# Sequential Substitutions in an Antibody Fv Modelled against a Rieske Domain-Containing Protein

## The target, the starting design and the site

The target was a Rieske domain-containing protein from Bacteroidota; domains of this family typically hold an iron-sulfur cluster through two cysteines and two histidines. The binder was an antibody Fv, made of a heavy-chain variable domain (VH) and a light-chain variable domain (VL). Each chain was numbered sequentially from its first residue, not by an antibody scheme.

Target sequence: MGSKKYAWHKVAVGAAELQWTPGEIAEVEVDGKKICVARWQDQWFGFAHSCPHAGAPMTDAYVSGGCQVVCPVHHLKFNLKNGGRDVNGEGYTLRTYPVEVREDGIYVGMEEAGKGFFSKWF

Starting design: VH: QVQLVQSGGEVKKPGASVKVSCKASGYTFDYYMLSWVRQAPGQGLEWMGWINPEHGITNYEQKFQGRVTMTTDTSTGTAYMELRSLTSDDTAVYYCARTNLFKVDKGYSYGLAVWGQGTTVTVSS VL: DIQLTQSPDSLAVSLGERATINCKSSQSFSNSYDSSRYLAWYQQKPGQPPKLLIYWASRRASGVPDRFSGSGSGTDFTLTISSLQAEDVAVYYCQQGNIKPGTFGGGTKVDIK

Backbone model:
Amino acid sequence: MGSKKYAWHKVAVGAAELQWTPGEIAEVEVDGKKICVARWQDQWFGFAHSCPHAGAPMTDAYVSGGCQVVCPVHHLKFNLKNGGRDVNGEGYTLRTYPVEVREDGIYVGMEEAGKGFFSKWF
Amino acid sequence: QVQLVQSGGEVKKPGASVKVSCKASGYTFDYYMLSWVRQAPGQGLEWMGWINPEHGITNYEQKFQGRVTMTTDTSTGTAYMELRSLTSDDTAVYYCARTNLFKVDKGYSYGLAVWGQGTTVTVSS
Amino acid sequence: DIQLTQSPDSLAVSLGERATINCKSSQSFSNSYDSSRYLAWYQQKPGQPPKLLIYWASRRASGVPDRFSGSGSGTDFTLTISSLQAEDVAVYYCQQGNIKPGTFGGGTKVDIK
Repeated sequence: MGSKKYAWHKVAVGAAELQWTPGEIAEVEVDGKKICVARWQDQWFGFAHSCPHAGAPMTDAYVSGGCQVVCPVHHLKFNLKNGGRDVNGEGYTLRTYPVEVREDGIYVGMEEAGKGFFSKWF
Repeated sequence: QVQLVQSGGEVKKPGASVKVSCKASGYTFDYYMLSWVRQAPGQGLEWMGWINPEHGITNYEQKFQGRVTMTTDTSTGTAYMELRSLTSDDTAVYYCARTNLFKVDKGYSYGLAVWGQGTTVTVSS
Repeated sequence: DIQLTQSPDSLAVSLGERATINCKSSQSFSNSYDSSRYLAWYQQKPGQPPKLLIYWASRRASGVPDRFSGSGSGTDFTLTISSLQAEDVAVYYCQQGNIKPGTFGGGTKVDIK
């Protein structure tokens, strides 16, 4: 965990509450924003709802080997361990969000740099 | 109702810049690619580029690279297209258009199903 | 870059007759899946924005009358208006949408003969 600060939001009590797609992706909501979550080898990852390439809904993506999520439209692959960089070298990055599993539930972190104290009150 | 409403027409001199706005309503702005398409008088449609509002990532056609900047303000659901160093060849109607994704048997197809009303930009000395 | 060539540039068709518009891509969609059907058709009437008619080469958009049909795959695509009506006088454009949406065909003007 670097020097970045996060506002942490509880999105579920546990994995069983989530609606998992056949591609092993679930959608959660944080302050009205849809965020996708996935699991790989007991690690949890959050990522943007839309594919950066053509805007495909990433709830229709699927998790593949090497901790990647694959967009259903043009099959671009995004590595969730390196911040969502595409593995095809086309220069796209899928925005990722940290996920923590705590004793009382599953939390998604929202980076505060673009969502400061002022934005929470409007 | 899904709607894109554009700013009003503009008259510009060669060498100036223009910034056209496109206000979205009736859908979640962040989740859909937004294209800009222009049409010179009596001519066909010309795709200029698009932006992913959630990511802020743009892709411009090569002829506009370096002259165009596409941005969004996700808090207001508004997209902007700025075209710099105008010439008379830039006289056109400028449209914003939202990409719709349609589920098909084995994947997705897309089309520009929601269009703004267009903004006429006239470049004259 | 992919080039879309529409033909003819214009046509005049008698009311109630068939209009046929062709769109040829310079390159088949050769990406990882068979994307040969990633083609859309648009109708544009004077003073109006374009209207989506067909996606996926052959699927009609919502509210589009069934006299409009699309067909084709690979590099060759066709829009057919089976029985031309007065309100169908417009310019028709194809658009190829694969890696990025982008290229429009040059347009085909349809008039009543």

Every structure and every outcome described here was computed by a predictive model, and none has been tested in the laboratory.

The site was built largely from target loops: the stretch from Ala48 to Ala56, the segment around Pro72 to His74, and the strand-edge residues Tyr92 to Arg95. Lys33 and Lys34 added positive charge at one side, and Asp60 a negative charge at another. In the starting model VH made most of the contacts. Its Glu54 hydrogen-bonded to target Ser50 and to the backbone of His49 and Ser50, Met33 and Trp50 covered Ala54, and Tyr108 reached Asp60. VL contributed less, chiefly through Tyr33 against target His75 and the backbone of Asn98, which hydrogen-bonded to His74.

Each round below compared a variant with the template, meaning the best design up to that point. A variant replaced the template only when it was predicted to be the stronger binder.

## Round 1: VH E54Q

The first round tested E54Q in CDR-H2 of VH, and the substitution was predicted to impair binding. In the template, Glu54 lay against target Ala48 and hydrogen-bonded to the Ser50 side chain and to the backbone of His49 and Ser50. The placement of Gln54 was too uncertain for its contacts to be read. Glutamine is close to glutamate in size but carries no charge, so the loss of negative charge near target Lys33 and Lys34 probably contributed. The template was unchanged.

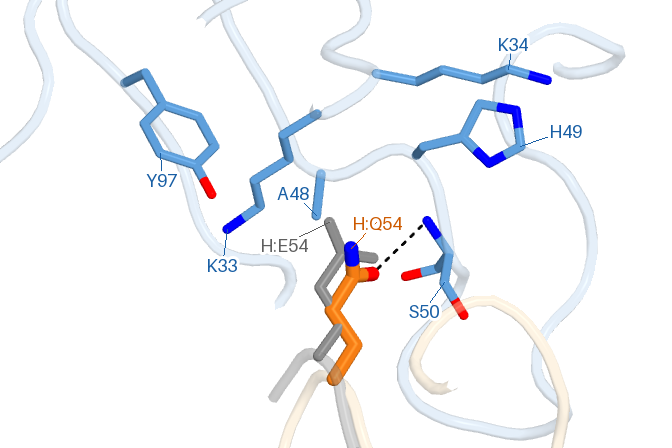
VH E54Q, with the old side chain in gray, the new one in orange and target residues, including Lys33, Lys34, His49 and Ser50, in blue. The close-ups each come from a single predicted structure, whose polar contacts are dashed; a bond that most other predictions lack is treated as absent in the text.

## Round 2: VL G102M

Round 2 placed G102M in CDR-L3 of VL. The modelled interaction became weaker. Gly102 had made no steady contact with the target, and Met102 was not positioned reliably, so the contacts did not explain the result. One possibility is that a long side chain in place of none disturbed the loop. Gly102 was kept.

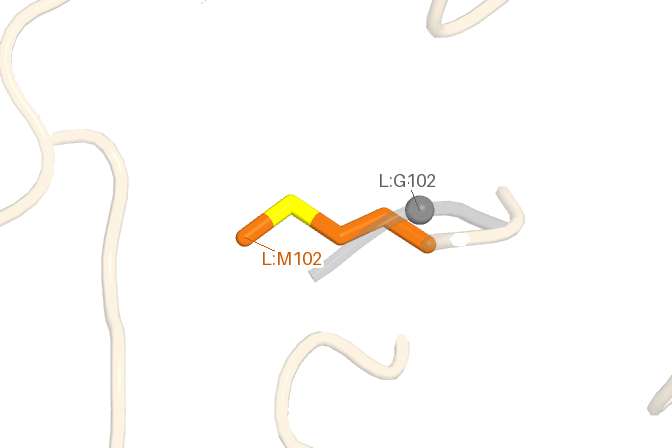
VL G102M, with the variant laid onto the earlier design's pose and no target residue close enough to be drawn.

## Round 3: VH Y108L

In CDR-H3 of VH, the substitution was Y108L, and predicted affinity fell by a large margin. Tyr108 had rested against target Pro57, Asp60, Pro72 and Val73 while also hydrogen-bonding to Asp60. Leucine could still offer a greasy surface, but it has neither an aromatic ring nor a hydroxyl group, and the loss of one or both probably mattered. The model did not settle on a dependable position for Leu108. Tyr108 stayed in the template.

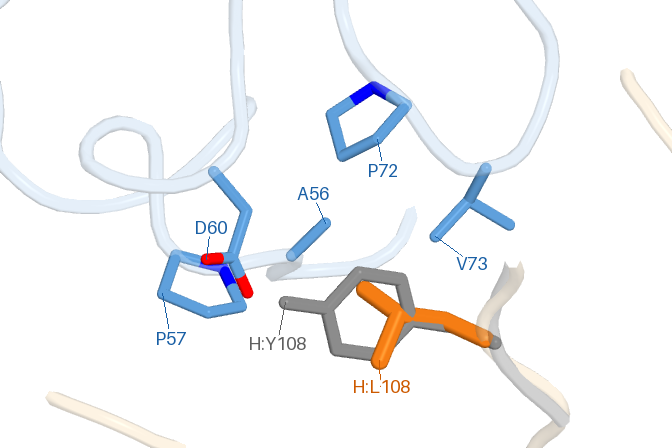
VH Y108L beside target residues Ala56, Pro57, Asp60, Pro72 and Val73.

## Round 4: VH Y31H and VH L101Y

Two VH substitutions were made together, Y31H in CDR-H1 and L101Y in CDR-H3, and predicted binding was essentially unchanged. Tyr31 had hydrogen-bonded to the backbone of target Lys34 and covered Lys34 and His49; His31 kept the packing but not the hydrogen bond. Leu101 had packed against target Gly55 and Ala56. Tyr101 extended that surface to Ala54 and Pro57 and added hydrogen bonds to the backbone of Ala54 and Gly55, while VH Tyr110 gained packing on Val73. The gains and the loss may have offset one another, but the pair could not be separated. Neither substitution was carried forward.

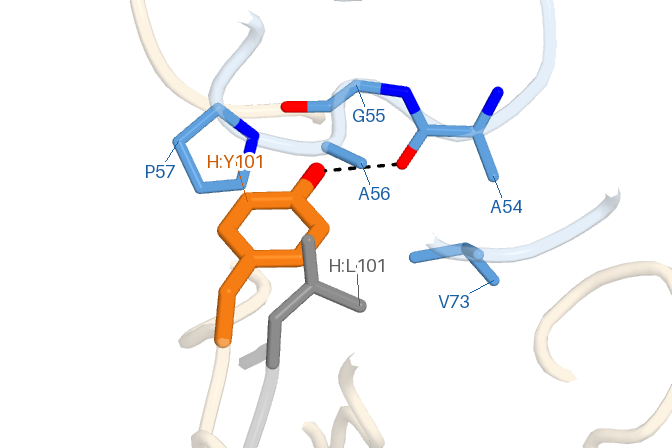
VH L101Y beside target residues Ala54, Gly55, Ala56, Pro57 and Val73.

## Round 5: VL I99T

Round 5 examined I99T in CDR-L3 of VL, which left predicted affinity about level with the template. Ile99 had made only marginal contact with target His53 and His74, whereas Thr99 packed against His74. The smaller, more polar side chain was apparently tolerated at this lightly used position, without a clear benefit. The template retained Ile99.

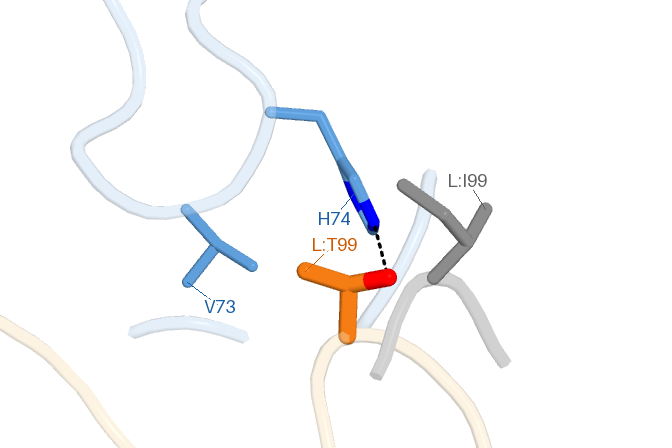
VL I99T beside target residues Val73 and His74, with the old binder laid onto the new pose.

## Round 6: VH K103H

The next substitution, K103H in CDR-H3 of VH, was expected to give a much weaker binder. This was a large effect for a residue whose contact with target Asp60 had been slight. Lysine is reliably positive at neutral pH and histidine mostly is not, so a weakened attraction to Asp60 is a reasonable inference. It remains tentative, because His103 had no trustworthy placement. Lys103 was retained.

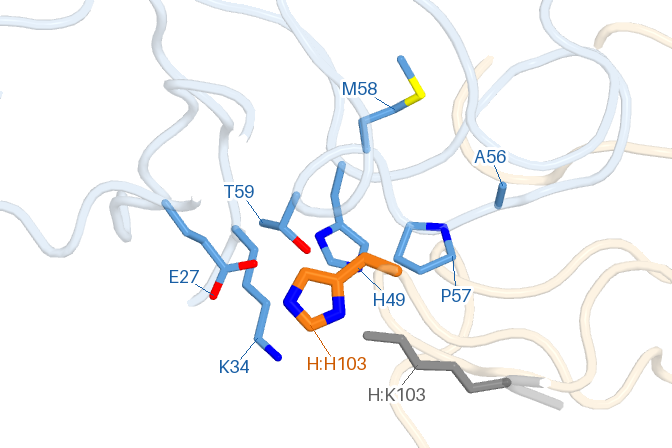
VH K103H, laid onto the earlier design's pose, with target residues including Glu27, Lys34, His49 and Pro57.

## Round 7: VH Y108N

Position 108 of VH was revisited with Y108N, and binding was again predicted to be severely impaired. The template's Tyr108 combined broad packing on target Pro57, Asp60, Pro72 and Val73 with a hydrogen bond to Asp60. Asparagine is polar and can hydrogen-bond, but it is much smaller and has no ring. Polarity alone therefore seemed a poor substitute, although the new side chain's contacts could not be resolved. Tyr108 remained.

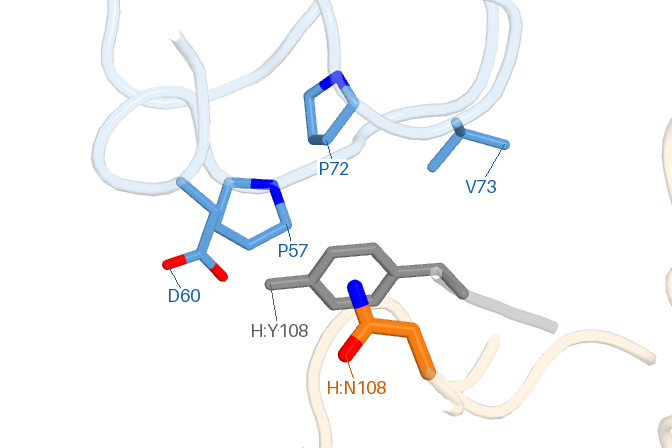
VH Y108N, laid onto the earlier design's pose, beside target residues Pro57, Asp60, Pro72 and Val73.

## Round 8: VH M33V

M33V, in CDR-H1 of VH, made the modelled interaction weaker. Met33 had packed against target Ala54 and Gly55, at the centre of the loop surface. Valine is also hydrophobic but shorter, so it may have filled this space less well. No well-defined arrangement emerged for Val33 to confirm that reading, and the template kept Met33.

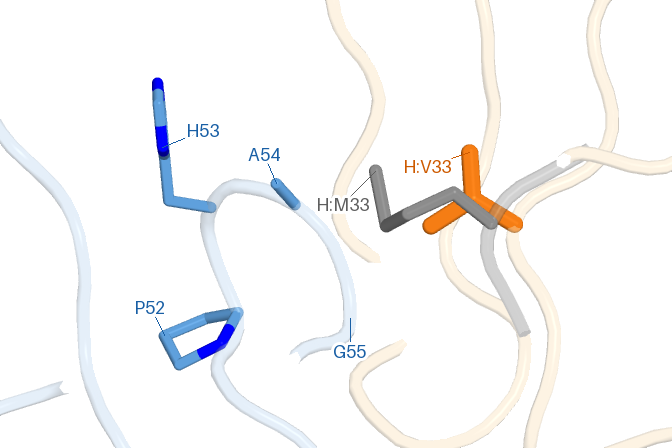
VH M33V beside target residues Pro52, His53, Ala54 and Gly55.

## Round 9: VH M33F and VL K100D

This round paired M33F in CDR-H1 of VH with K100D in CDR-L3 of VL, and the double variant was expected to be a weaker binder. Met33 had covered target Ala54 and Gly55, while Lys100 had no steady target contact. Neither replacement was placed confidently. The bulk of phenylalanine may have suited the small residues opposite it poorly, but the charge reversal in VL was made at the same time, so the decline could not be assigned to either. Both original residues were kept.

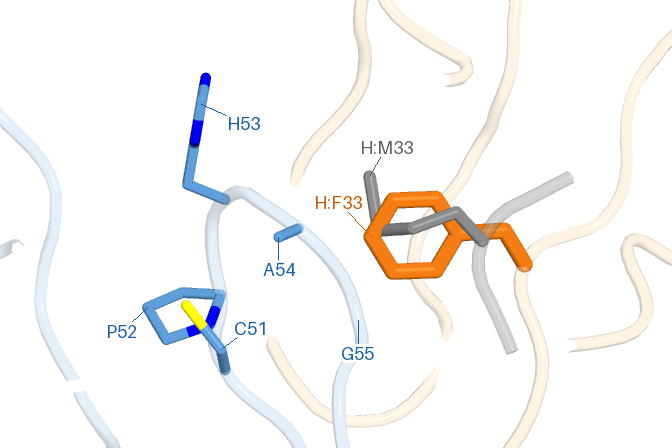
VH M33F beside target residues Cys51, Pro52, His53, Ala54 and Gly55.

## Round 10: VH Y31L

With Y31L in CDR-H1 of VH, predicted affinity held roughly steady. Leu31 preserved the packing of Tyr31 on target Lys34 and His49 but gave up the hydrogen bond to the backbone of Lys34. That bond therefore appeared to add little to the prediction, in keeping with the earlier double variant containing His31. Tyr31 stayed in the template.

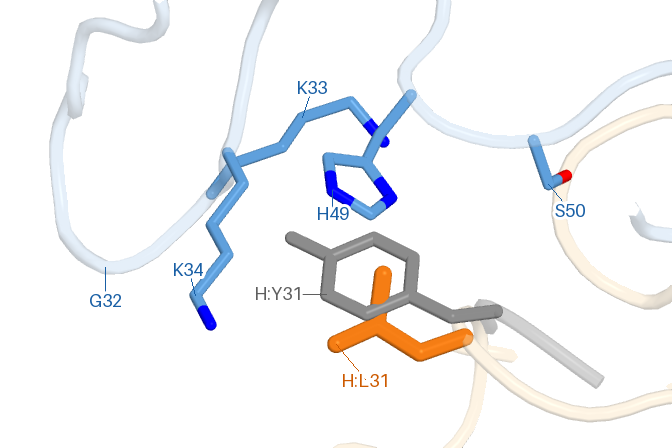
VH Y31L beside target residues Gly32, Lys33, Lys34, His49 and Ser50.

## Round 11: VH Y108S

A third replacement at the same CDR-H3 position of VH, Y108S, was also predicted to impair binding. Serine retains a hydroxyl group but loses the aromatic ring that had covered target Pro57, Pro72 and Val73. The simplest inference across leucine, asparagine and serine is that none supplied both the large aromatic surface and the hydroxyl of tyrosine. As with the other two, the model gave no clear view of the new contacts. The template was not altered.

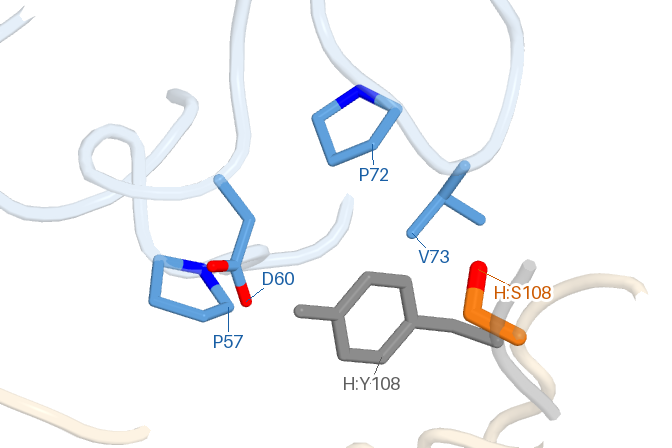
VH Y108S, laid onto the earlier design's pose, beside target residues Pro57, Asp60, Pro72 and Val73.

## Round 12: VH M33N and VH G107K

Two VH substitutions were introduced together, M33N in CDR-H1 and G107K in CDR-H3, and the pair was predicted to improve binding. Asn33 kept packing on target Ala54, no longer packed on Gly55, and gained a hydrogen bond to the backbone of His53. Lys107, like Gly107 before it, made no steady contact. Elsewhere, VH Tyr110 gained a hydrogen bond to target His74, while VH His55 lost one to the backbone of Ser50. A small polar side chain appeared well suited to the exposed backbone here, but the separate contribution of Lys107 remained unknown. Both substitutions entered the template.

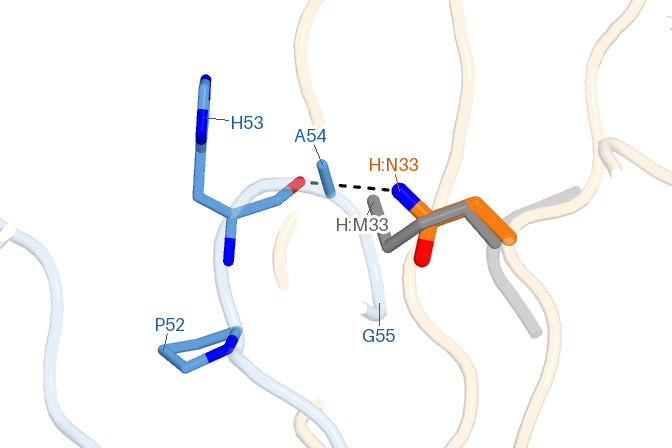
VH M33N beside target residues Pro52, His53, Ala54 and Gly55.

## Round 13: VH I57T

On the updated template, I57T in CDR-H2 of VH raised predicted affinity further. Ile57 had packed on target Pro52 and Tyr92. Thr57 kept the contact with Tyr92 and exchanged the packing on Pro52 for a hydrogen bond to that residue's backbone. Threonine has a hydroxyl group that isoleucine lacks, and this added polarity probably helped. Thr57 was carried forward.

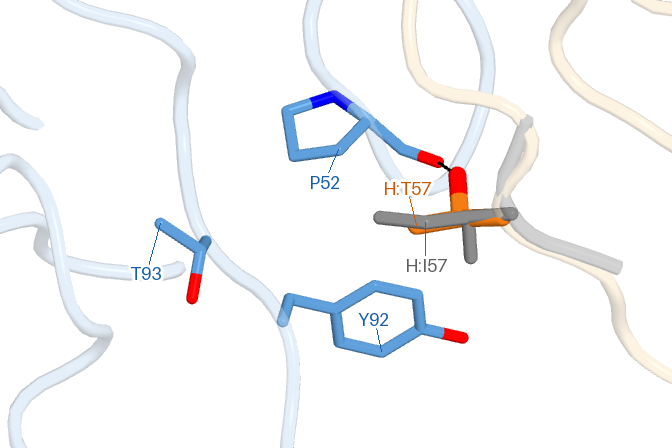
VH I57T beside target residues Pro52, Tyr92 and Thr93.

## Round 14: VL Y33T

The substitution Y33T in CDR-L1 of VL produced no appreciable change in predicted binding. Tyr33 had only grazed target His75, and Thr33 made no lasting contact. VL Ile99 also lost its packing on target His53. Since little contact was present to begin with, the small effect was unsurprising. Tyr33 was kept.

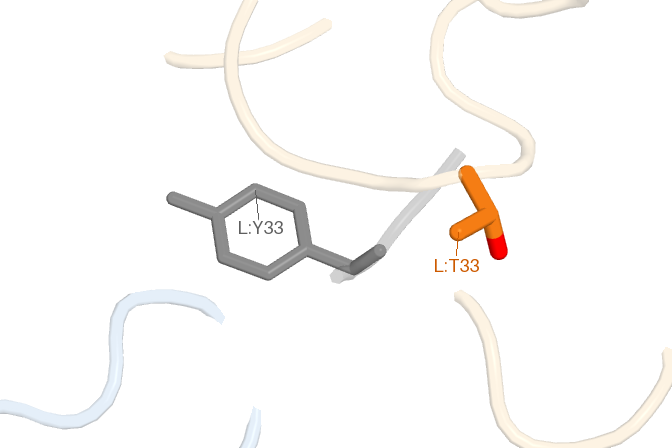
VL Y33T, with the old binder laid onto the new pose and no target residue close enough to be drawn.

## Round 15: VL N31D

N31D, also in CDR-L1 of VL, was expected to bind about as well as the template. Neither Asn31 nor Asp31 formed a steady contact with the target, so the added negative charge had no visible partner. VL Ile99 again lost its packing on target His53, apparently at little cost. The template kept Asn31.

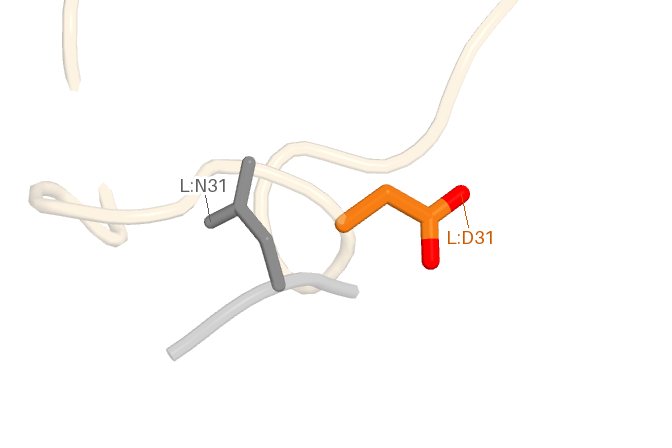
VL N31D, with the old binder laid onto the new pose and no target residue close enough to be drawn.

## Round 16: VH N33S

Round 16 replaced the newly adopted asparagine in CDR-H1 of VH, through N33S, and the modelled interaction became far weaker. Asn33 had hydrogen-bonded to the backbone of target His53 and packed on Ala54; Ser33 held neither contact. The shorter serine probably could not reach as effectively. Other VH contacts also changed: Asn52 lost packing on target Pro52, Thr57 lost packing on Tyr92, and Tyr110 exchanged its hydrogen bond to His74 for one to the backbone of Ala54. Asn33 was retained.

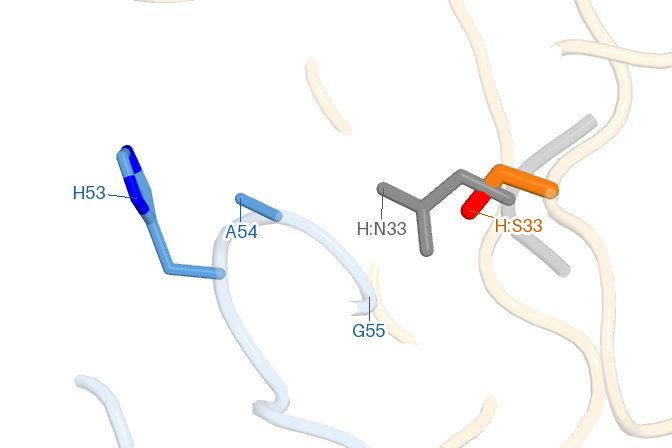
VH N33S beside target residues His53, Ala54 and Gly55.

## Round 17: VL K100D

K100D in CDR-L3 of VL, this time alone, was predicted to improve binding. Neither Lys100 nor Asp100 made a steady contact with the target. The only recorded shift was in neighbouring VL Ile99, whose packing moved from target His53 to His74, and this did not clearly explain the gain. Asp100 joined the template.

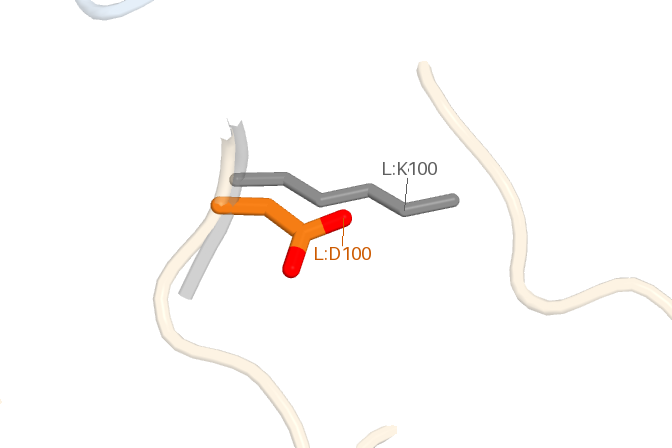
VL K100D, with no target residue close enough to be drawn.

## The final design

The best design carried M33N, I57T and G107K in VH and K100D in VL. It was predicted to bind far better than the starting design, with moderate confidence in its interface.

Final design: VH: QVQLVQSGGEVKKPGASVKVSCKASGYTFDYYNLSWVRQAPGQGLEWMGWINPEHGTTNYEQKFQGRVTMTTDTSTGTAYMELRSLTSDDTAVYYCARTNLFKVDKKYSYGLAVWGQGTTVTVSS VL: DIQLTQSPDSLAVSLGERATINCKSSQSFSNSYDSSRYLAWYQQKPGQPPKLLIYWASRRASGVPDRFSGSGSGTDFTLTISSLQAEDVAVYYCQQGNIDPGTFGGGTKVDIK

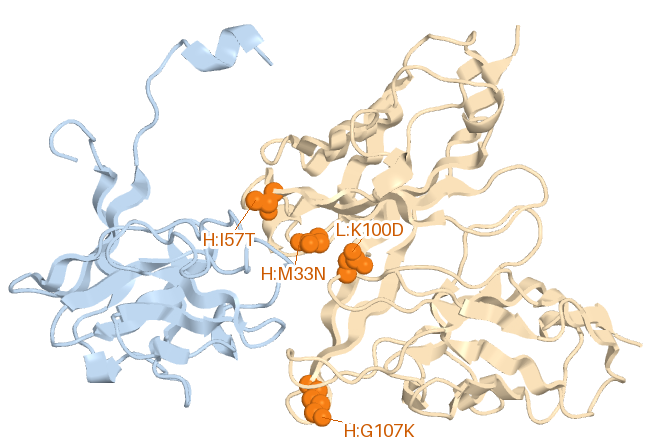
The whole final complex, with the target in pale blue, the binder in pale orange and the side chains that differ from the start as orange spheres.

## What this target wants from a binder

The predictions favored a VH-led interface that combined close packing with hydrogen bonds to the target's loop backbone. At VH position 33, facing target His53 to Gly55, they favored asparagine. Valine and serine fared worse against their respective templates, and phenylalanine did so only alongside a VL change. Asparagine itself arrived with G107K, so its exact share of that gain is unsettled, although the large loss with serine supports its importance. At VH position 57, threonine was preferred to isoleucine, pairing contact with target Tyr92 and a hydrogen bond to the backbone of Pro52.

Charge also appeared to matter. Glutamate at VH position 54 suited the side of the site near target Lys33 and Lys34, and the final model showed it in a salt bridge with Lys33. Lysine at VH position 103 formed a salt bridge with target Asp60 in that model; neutral glutamine at 54 and histidine at 103 were both unfavorable. At VH position 108, the predictions favored tyrosine, with its aromatic ring and hydroxyl, over leucine, asparagine and serine.

Other positions were more forgiving. VH position 31 accepted leucine with little predicted change, and VL positions 31, 33 and 99 tolerated the single replacements tried. In CDR-L3, methionine at position 102 was best avoided, whereas aspartate at 100 was favored on the later template for reasons the contacts left open. Overall, the predictions advise preserving the charged and aromatic VH anchors, using compact polar side chains where the target's backbone is exposed, and not assuming that a residue without visible contacts can be changed freely.